# Antibody side chains at an acidic helical face of arsenate reductase

A surface that mixes carboxylates with hydrophobic side chains poses a chemical problem: a binder must cover the nonpolar patches without stripping water from charges it cannot compensate. Here the surface belonged to an arsenate reductase from Flavobacteriaceae, and the binder was an antibody Fv. All structures and binding outcomes were computed, and none was tested experimentally.

Target sequence: MIVIYHNPDSKNSNSCLEILETSKHDTQKIKYQDKPLDAIKLQKIINILKISPLEIIRTNEPLWKEKFEHLIKSGVEFTDQEYIEIMIEHQELIERPIVINGQKAVIGKQSKKIFEISS

Starting Fv: VH: EVQLQESGPSLVKPSQTLSLTCSVTGDTSLGAFISWIRKFPGNKLEYMGYIDLDGNTYYHPSLKSRISITRDTSKNQHYLQLSSVTTEDTATYYCANLMLDYWGEGTLVTVSA VL: DIVLTQSPATLSVTPGDSVSLSCRASQSIKLRLHWYQQKSHESPRLLIKYVSILHSGIPSRFSGSGSGTDFTLSINSVETEDFGMYFCQQSIQLPYTFGGGTKLEIK

Computed backbone of the complex, before any changes:
């Protein structure tokens, strides 16, 4: 079963949903406003993607620029666990769509590569 | 809105093991990481340690031989054990999240014969 | 361990006064300095993260400044609910450490 963590306000997320709806795979849709990601699931996603937590953060969000951007530019180094706590508290910072099939995942505009995870 | 609540005995005899539970309710996703902090008489705060999402622990070096931090994710509970206590371990014990944004109410533990 | 030294130990004021509380670190902690309030019989309450970022729900009369080793918490026009203990805390390295506190009390 394919799971998509979805942002209905995102064109990339909606495009990914359309591709999945034309496929014959069973798909579970999770809208972040209805069911926010928890820390355990976010950690699993990051582990599958093999990326740093910072790479999943939407750094163009006003909240990021207001509260965190200058800290990083001033040399504050958040740990991976701290990034996860920040994103769990501020769900809008988490990049979506996130598409998972078992041990494979794609995120953001790379989500159009879902054919690489559907088999 | 996460709620953290410490529980355990309020009185422990010297040389015994202090055992405390931190129960996480409400938004339990915010309680996946738990730190333990204690406040001594005289307002001195000491960071004791944490457990991360992978089950790895950090312990304050002065406590490393006596402290154990564990959890049961199915119960949303975290546990502190401190062995071989003395009167110097008398303190109010708190649990909090990793970044110390949200704290429990605290529980006073007195170590006395 | 990084030692945080808070001064003054006690600050006696009348409601409406503006005050500044000092925290000095024994070595640079960059911007990883946080401020907490603790009233009698209560747990610590986060006021400010990373020197100057006001935590959600904290009144704007609280502000913070500094960097490196010298940090200040300011309260503009103290209100009666502000009396209590104030602690600074560093998160640059483990073990995290706290200052000895400043007691803000009514004159």
């Amino acid at each position: 079963m394919i799971v998509i963590y979805h942002n209905p306000d995102s064109k990339n997320s909606n495009s990914c949903l359309e591709i999945l709806e034309t496929s014959k795979h069973d798909t579970q849709k999770i809208k972040y406003q209805d069911k926010p990601l928890d820390a355990i699931k976010l950690q699993k996603i990051i582990n599958i993607l093999k990326i740093s937590p910072l790479e999943i953060i939407r750094t163009n969000e006003p909240l990021w620029k207001e509260k965190f951007e200058h800290l990083i530019k001033s040399g504050v180094e958040f740990t991976d666990q701290e990034y996860i706590e920040i994103m769990i508290e501020h769900q809008e910072l988490i990049e979506r769509p996130i598409v998972i099939n078992g041990q494979k995942a794609v995120i953001g505009k790379q989500s159009k590569k879902i054919f690489e995870i559907s088999s | 809105e996460v709620q953290l609540q410490e529980s355990g005995p309020s009185l422990v005899k010297p040389s015994q093991t202090l055992s405390l539970t931190c129960s996480v309710t409400g938004d339990t996703s915010l309680g996946a990481f738990i730190s333990w902090i204690r406040k001594f008489p005289g307002n001195k705060l000491e960071y004791m340690g944490y457990i991360d999402l992978d089950g790895n622990t950090y312990y304050h070096p002065s406590l490393k031989s006596r402290i154990s931090i564990t959890r049961d994710t199915s119960k949303n509970q975290h546990y502190l054990q401190l062995s071989s206590v003395t009167t110097e371990d008398t303190a109010t014990y708190y649990c909090a999240n990793l970044m110390l944004d949200y704290w429990g109410e605290g529980t006073l533990v007195t170590v006395s014969a | 361990d990084i030692v945080l030294t808070q001064s003054p130990a006690t600050l006696s004021v009348t409601p409406g006064d503006s005050v500044s509380l000092s925290c000095r670190a024994s070595q640079s902690i960059k911007l990883r300095l946080h401020w907490y309030q603790q009233k009698s019989h209560e747990s610590p309450r986060l006021l400010i993260k990373y020197v100057s970022i006001l935590h959600s729900g904290i009144p704007s009369r609280f502000s913070g400044s500094g960097s490196g080793t010298d940090f200040t918490l300011s309260i503009n026009s103290v209100e009666t609910e502000d009396f209590g203990m104030y602690f600074c805390q560093q998160s640059i390295q483990l073990p995290y450490t706290f200052g000895g506190g400043t007691k803000l009390e009514i004159k």

Numbering is sequential along each chain. Binder residues are marked VH or VL, and unmarked residues belong to the target. Each design was built on the best design so far and compared with it.

## VH M99Y

In CDR-H3, VH M99 lay against E82, E85 and I86, with a backbone hydrogen bond to E85. Tyrosine ranked worse. It hydrogen-bonded to T79 but left I86, and both it and VH L98 lost their backbone bonds to E85. The rigid ring probably displaced the loop.

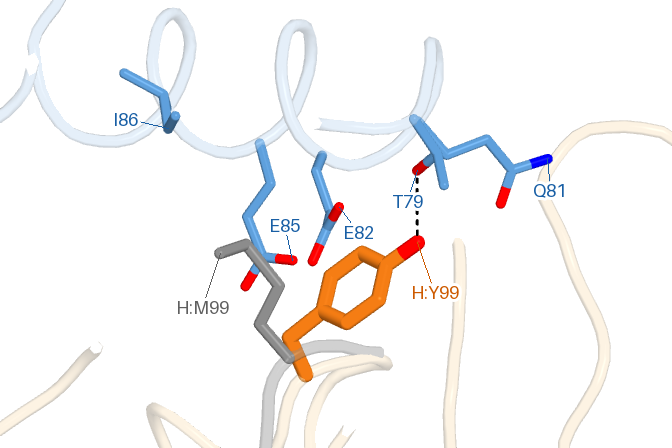
VH M99Y is shown near T79, E82, E85 and I86, with the old side chain gray, the new one orange and target residues blue. Only one of the repeated predictions is pictured each time, with dashes for its possible hydrogen bonds; the discussion ignores those that don't recur across predictions.

## VH S29T

VH S29, in CDR-H1, rested against D38. Threonine left the ranking essentially unchanged. It kept that contact, and its extra methyl apparently added little.

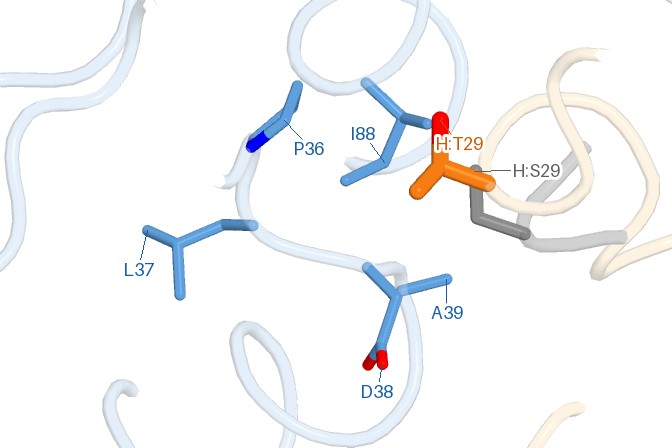
VH S29T is shown beside D38 and A39.

## VH D101S

The carboxylate of VH D101, in CDR-H3, sat close to E85 and E89. Serine gave a predicted gain and was carried forward. It made no persistent target contact, so relief of charge repulsion was the likely benefit. VH L53 also gained contacts with I40 and Q81.

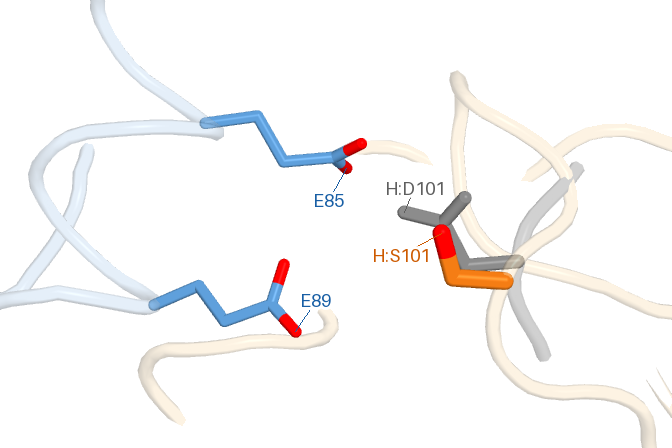
VH D101S is shown with E85 and E89.

## VL R32G

VL R32, in CDR-L1, formed a salt bridge with E82. The glycine design ranked about level. The bridge vanished while VL K30 gained a hydrogen bond to the G75 backbone and VH M99 reached F78, which may have compensated.

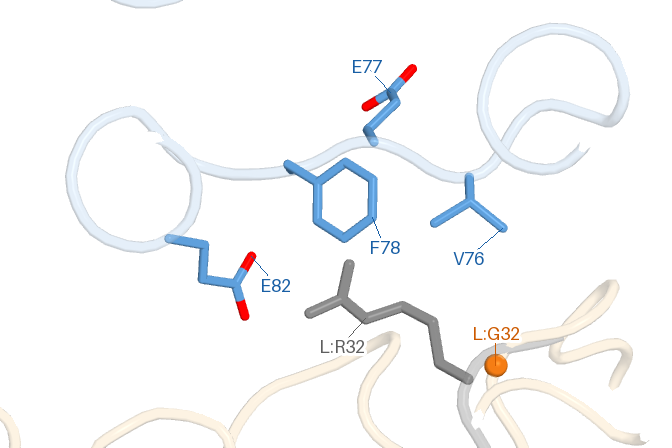
VL R32G is shown near V76, E77 and E82.

## VH F33V/Y102D

VH F33, in CDR-H1, covered Q81, I84 and E85, while VH Y102, in CDR-H3, hydrogen-bonded to E89. This pair made a poorer predicted binder. Valine only grazed Q81, and aspartate had no lasting contact. Lost packing or a new charge near the glutamates could have been responsible, but the replacements were not tested separately.

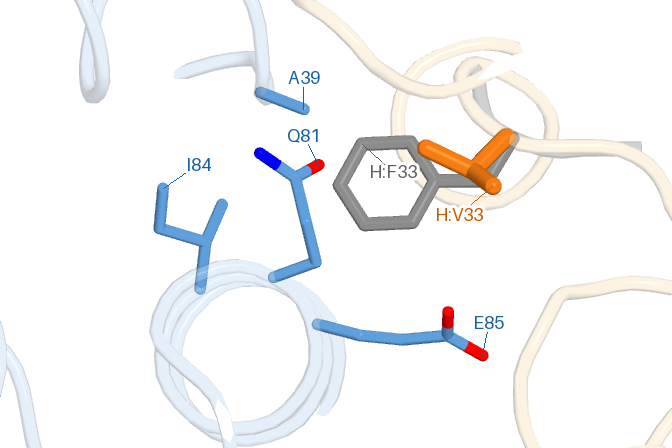
VH F33V is shown with Q81, I84 and E85.

## VL L31Y/I53Y

VL L31 contacted V76, and VL I53, in CDR-L2, lay against K67 and L71. The two tyrosines produced no appreciable predicted change. VL Y31 shifted to S74 and VL Y53 kept the isoleucine's partners, suggesting that this edge tolerated rings without rewarding them.

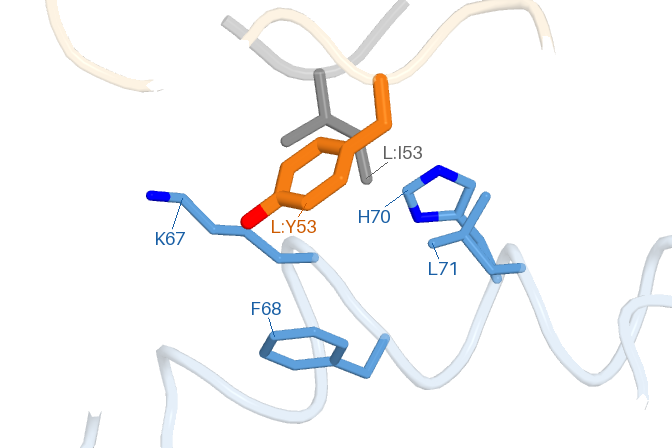
VL I53Y is shown beside K67 and L71.

## VL R32K/L54F

VL R32 paired with E82, whereas VL L54, in CDR-L2, only brushed K67. Predicted binding stayed much the same. Lysine preserved the salt bridge and also met V76 and the E77 backbone, while phenylalanine remained peripheral, so the interface chemistry changed little.

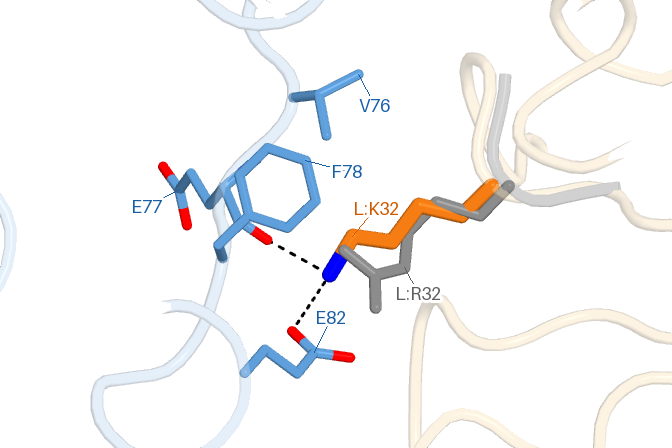
VL R32K is shown with V76, E77 and E82.

## VH A32F

VH A32, in CDR-H1, made marginal contact with A39. Phenylalanine ranked neither better nor worse. Its ring spread across D38, A39 and I40, but VH T73 lost I40, so one contact may simply have been traded for another.

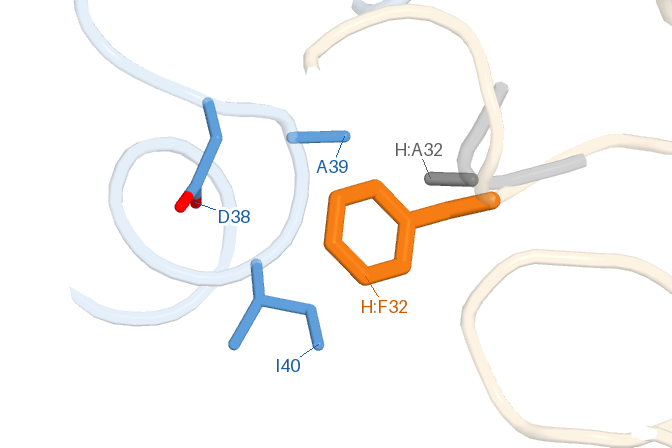
VH A32F is shown against D38, A39 and I40.

## VL H55W

VL H55, in CDR-L2, scarcely reached E89. With tryptophan, the ranking held steady. The larger ring was equally marginal, suggesting that this position lay too far out to matter much.

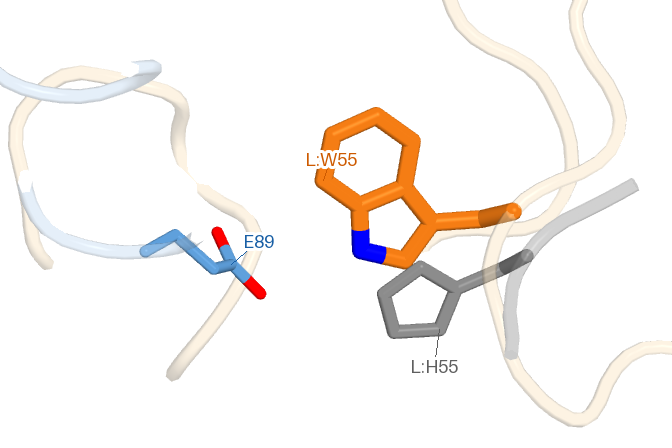
VL H55W is shown near E89.

## VL Y50H

VL Y50, in CDR-L2, sat against the hydrophobic pair L71 and F78. Histidine was expected to enhance affinity and joined VH D101S in the best design so far. It kept both partners, and VH M99 gained F78, although VH L53 and VH T73 lost I40. The smaller ring may have let the methionine approach more closely.

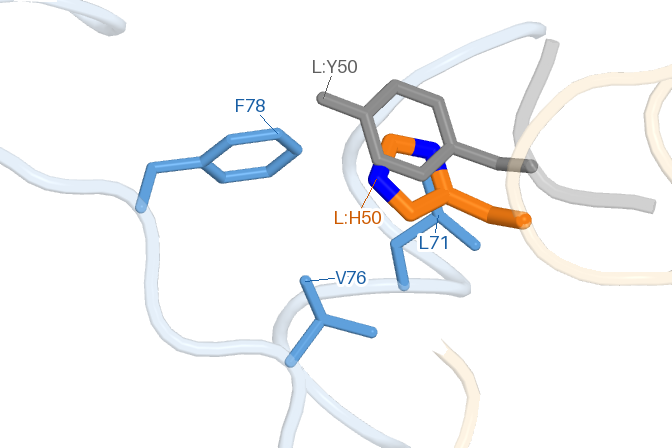
VL Y50H is shown with L71, V76 and F78.

## VL H50K

The newly installed VL H50 contacted L71 and F78. Lysine caused a large predicted loss. It formed a salt bridge with E82 and touched V76 and F78, but abandoned L71, while VH L98 lost its backbone bond to E85. A compact ring seemed to suit this patch better than a flexible cation.

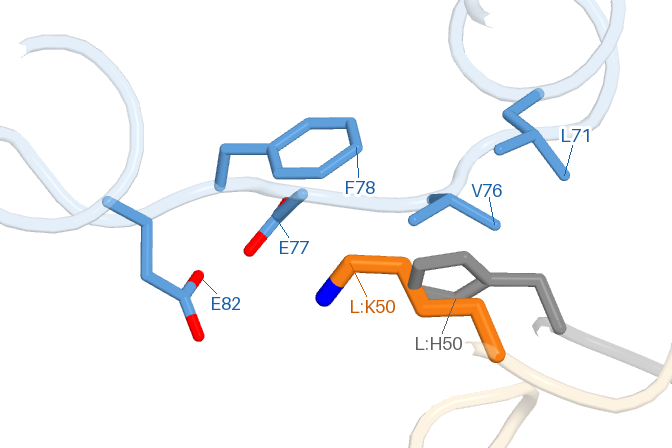
VL H50K is shown with L71, F78 and E82.

## VH N97Q

VH N97, in CDR-H3, hydrogen-bonded to E85. The design with glutamine ranked worse. The longer side chain still touched E85 but lost the bond, and VH L98 and VH M99 lost E82 and F78, respectively. An extra methylene probably put the amide out of register.

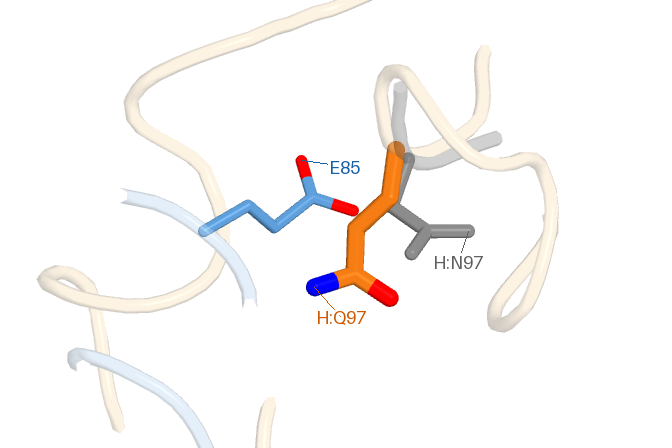
VH N97Q is shown beside E85.

## VH L30R/F33I

In CDR-H1, VH L30 contacted I88 and E89, and VH F33 covered Q81, I84 and E85. The combination was a better predicted binder, and both replacements were retained. Arginine lay along D38 and I40, forming a salt bridge with D38 and a backbone-to-backbone hydrogen bond with A39. Isoleucine kept only Q81, and VH T28 reached P36. Charge pairing was a plausible contributor, but neither replacement could be credited alone.

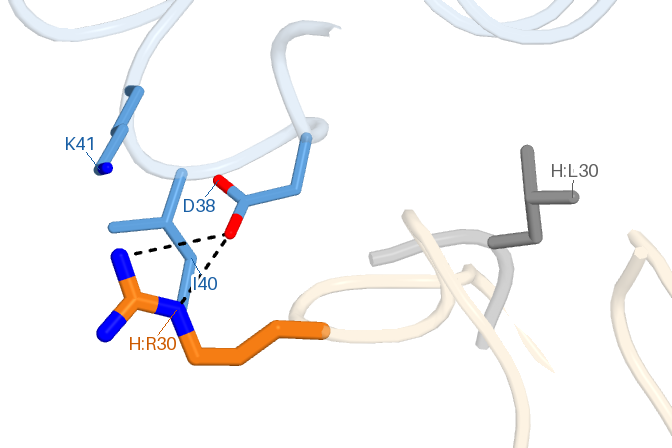
VH L30R is shown near D38 and I40, with the old binder superimposed on the new pose.

## VL S52K

VL S52, in CDR-L2, lay at the fringe of H70. Lysine brought neither a predicted gain nor a loss. It stayed at the fringe, apparently without an acidic partner, and VL L54 lost a backbone bond to K67.

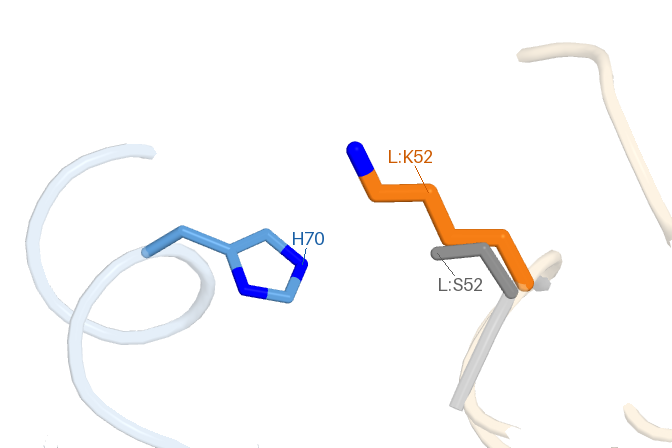
VL S52K is shown near H70.

## VH M99F

By this stage VH M99 contacted F78, E82, E85 and I86 and retained its backbone bond to E85. Phenylalanine was expected to reduce affinity. It lost F78, and the backbone bonds to E85 from VH positions 98 and 99 disappeared, as they had with tyrosine. This pointed to ring shape, more than the tyrosine hydroxyl, as the difficulty.

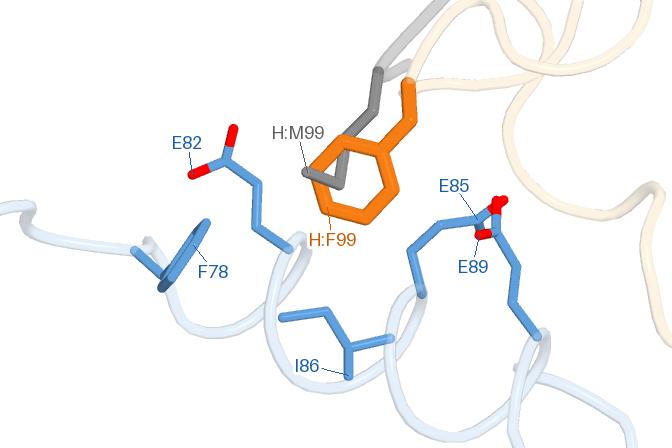
VH M99F is shown among F78, E82, E85 and I86.

## VH S101L

VH S101 made only glancing contact with E89. Leucine ranked about the same. It too hardly engaged E89, consistent with the earlier benefit having come from removing the carboxylate. In CDR-H1, VH R30 lost its backbone bond to A39 while VH S29 gained a bond to that residue.

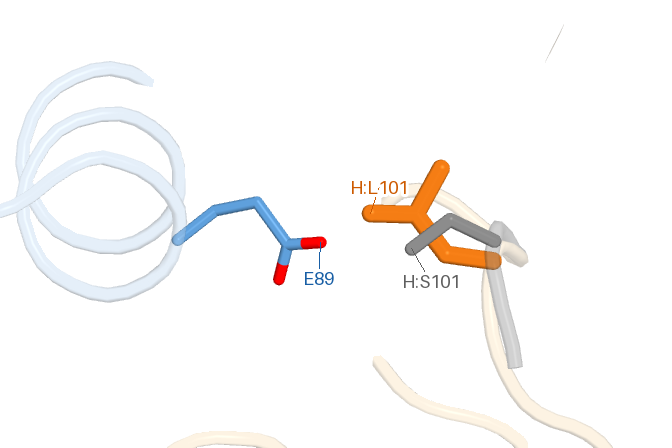
VH S101L is shown near E89.

## VH S101H

The same VH S101, at the margin of E89, was replaced with histidine. The result was a predicted loss. Histidine hydrogen-bonded to E89, and CDR-H1 shifted much as it had with leucine, so the contacts did not explain the decline.

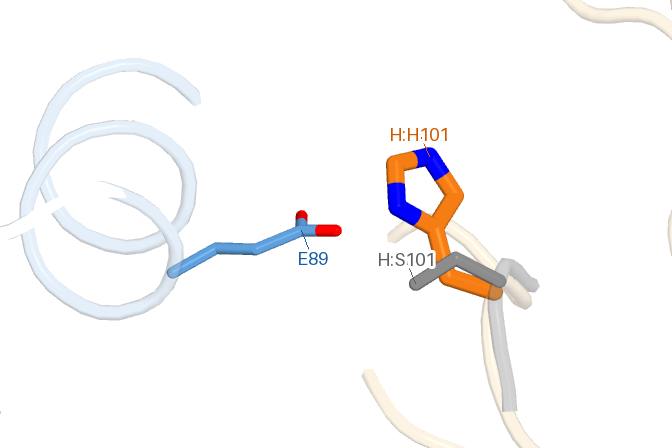
VH S101H is shown beside E89.

## The final design

The best design overall carried VH L30R/F33I/D101S and VL Y50H. It ranked far better than the starting Fv, and its interface was predicted with confidence.

Final Fv: VH: EVQLQESGPSLVKPSQTLSLTCSVTGDTSRGAIISWIRKFPGNKLEYMGYIDLDGNTYYHPSLKSRISITRDTSKNQHYLQLSSVTTEDTATYYCANLMLSYWGEGTLVTVSA VL: DIVLTQSPATLSVTPGDSVSLSCRASQSIKLRLHWYQQKSHESPRLLIKHVSILHSGIPSRFSGSGSGTDFTLSINSVETEDFGMYFCQQSIQLPYTFGGGTKLEIK

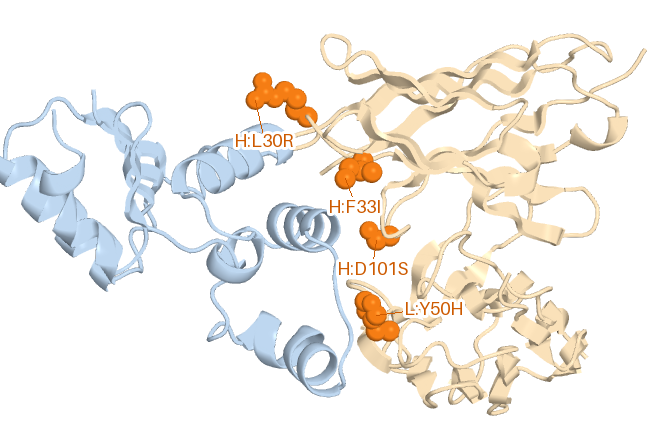
The final complex is shown with the target pale blue, the binder pale orange and the side chains that differ from the start as orange spheres.

## What the predictions favored

The predicted interface centered on CDR-H3 against E82, E85 and I86. It favored a short amide at VH 97, leucine retained at VH 98 and flexible methionine at VH 99, an arrangement that preserved hydrogen bonding to E85. VH 101 was best left neutral and disengaged, as serine or leucine.

On one flank, L71 and F78 favored a compact ring at VL 50, with histidine ahead of tyrosine. On the other, arginine at VH 30 met D38 and was favored together with isoleucine at VH 33, beside Q81. The salt bridge from VL 32 to E82 appeared dispensable, and larger side chains at the periphery brought no predicted benefit.

The predictions argued against aspartate near E85 and E89, aromatic rings at VH 99, a longer amide at VH 97, histidine at VH 101 and lysine at VL 50. Even on this acidic face, a new salt bridge or hydrogen bond did not ensure a predicted gain, and designs that lost the CDR-H3 hydrogen bonds to E85 consistently ranked worse.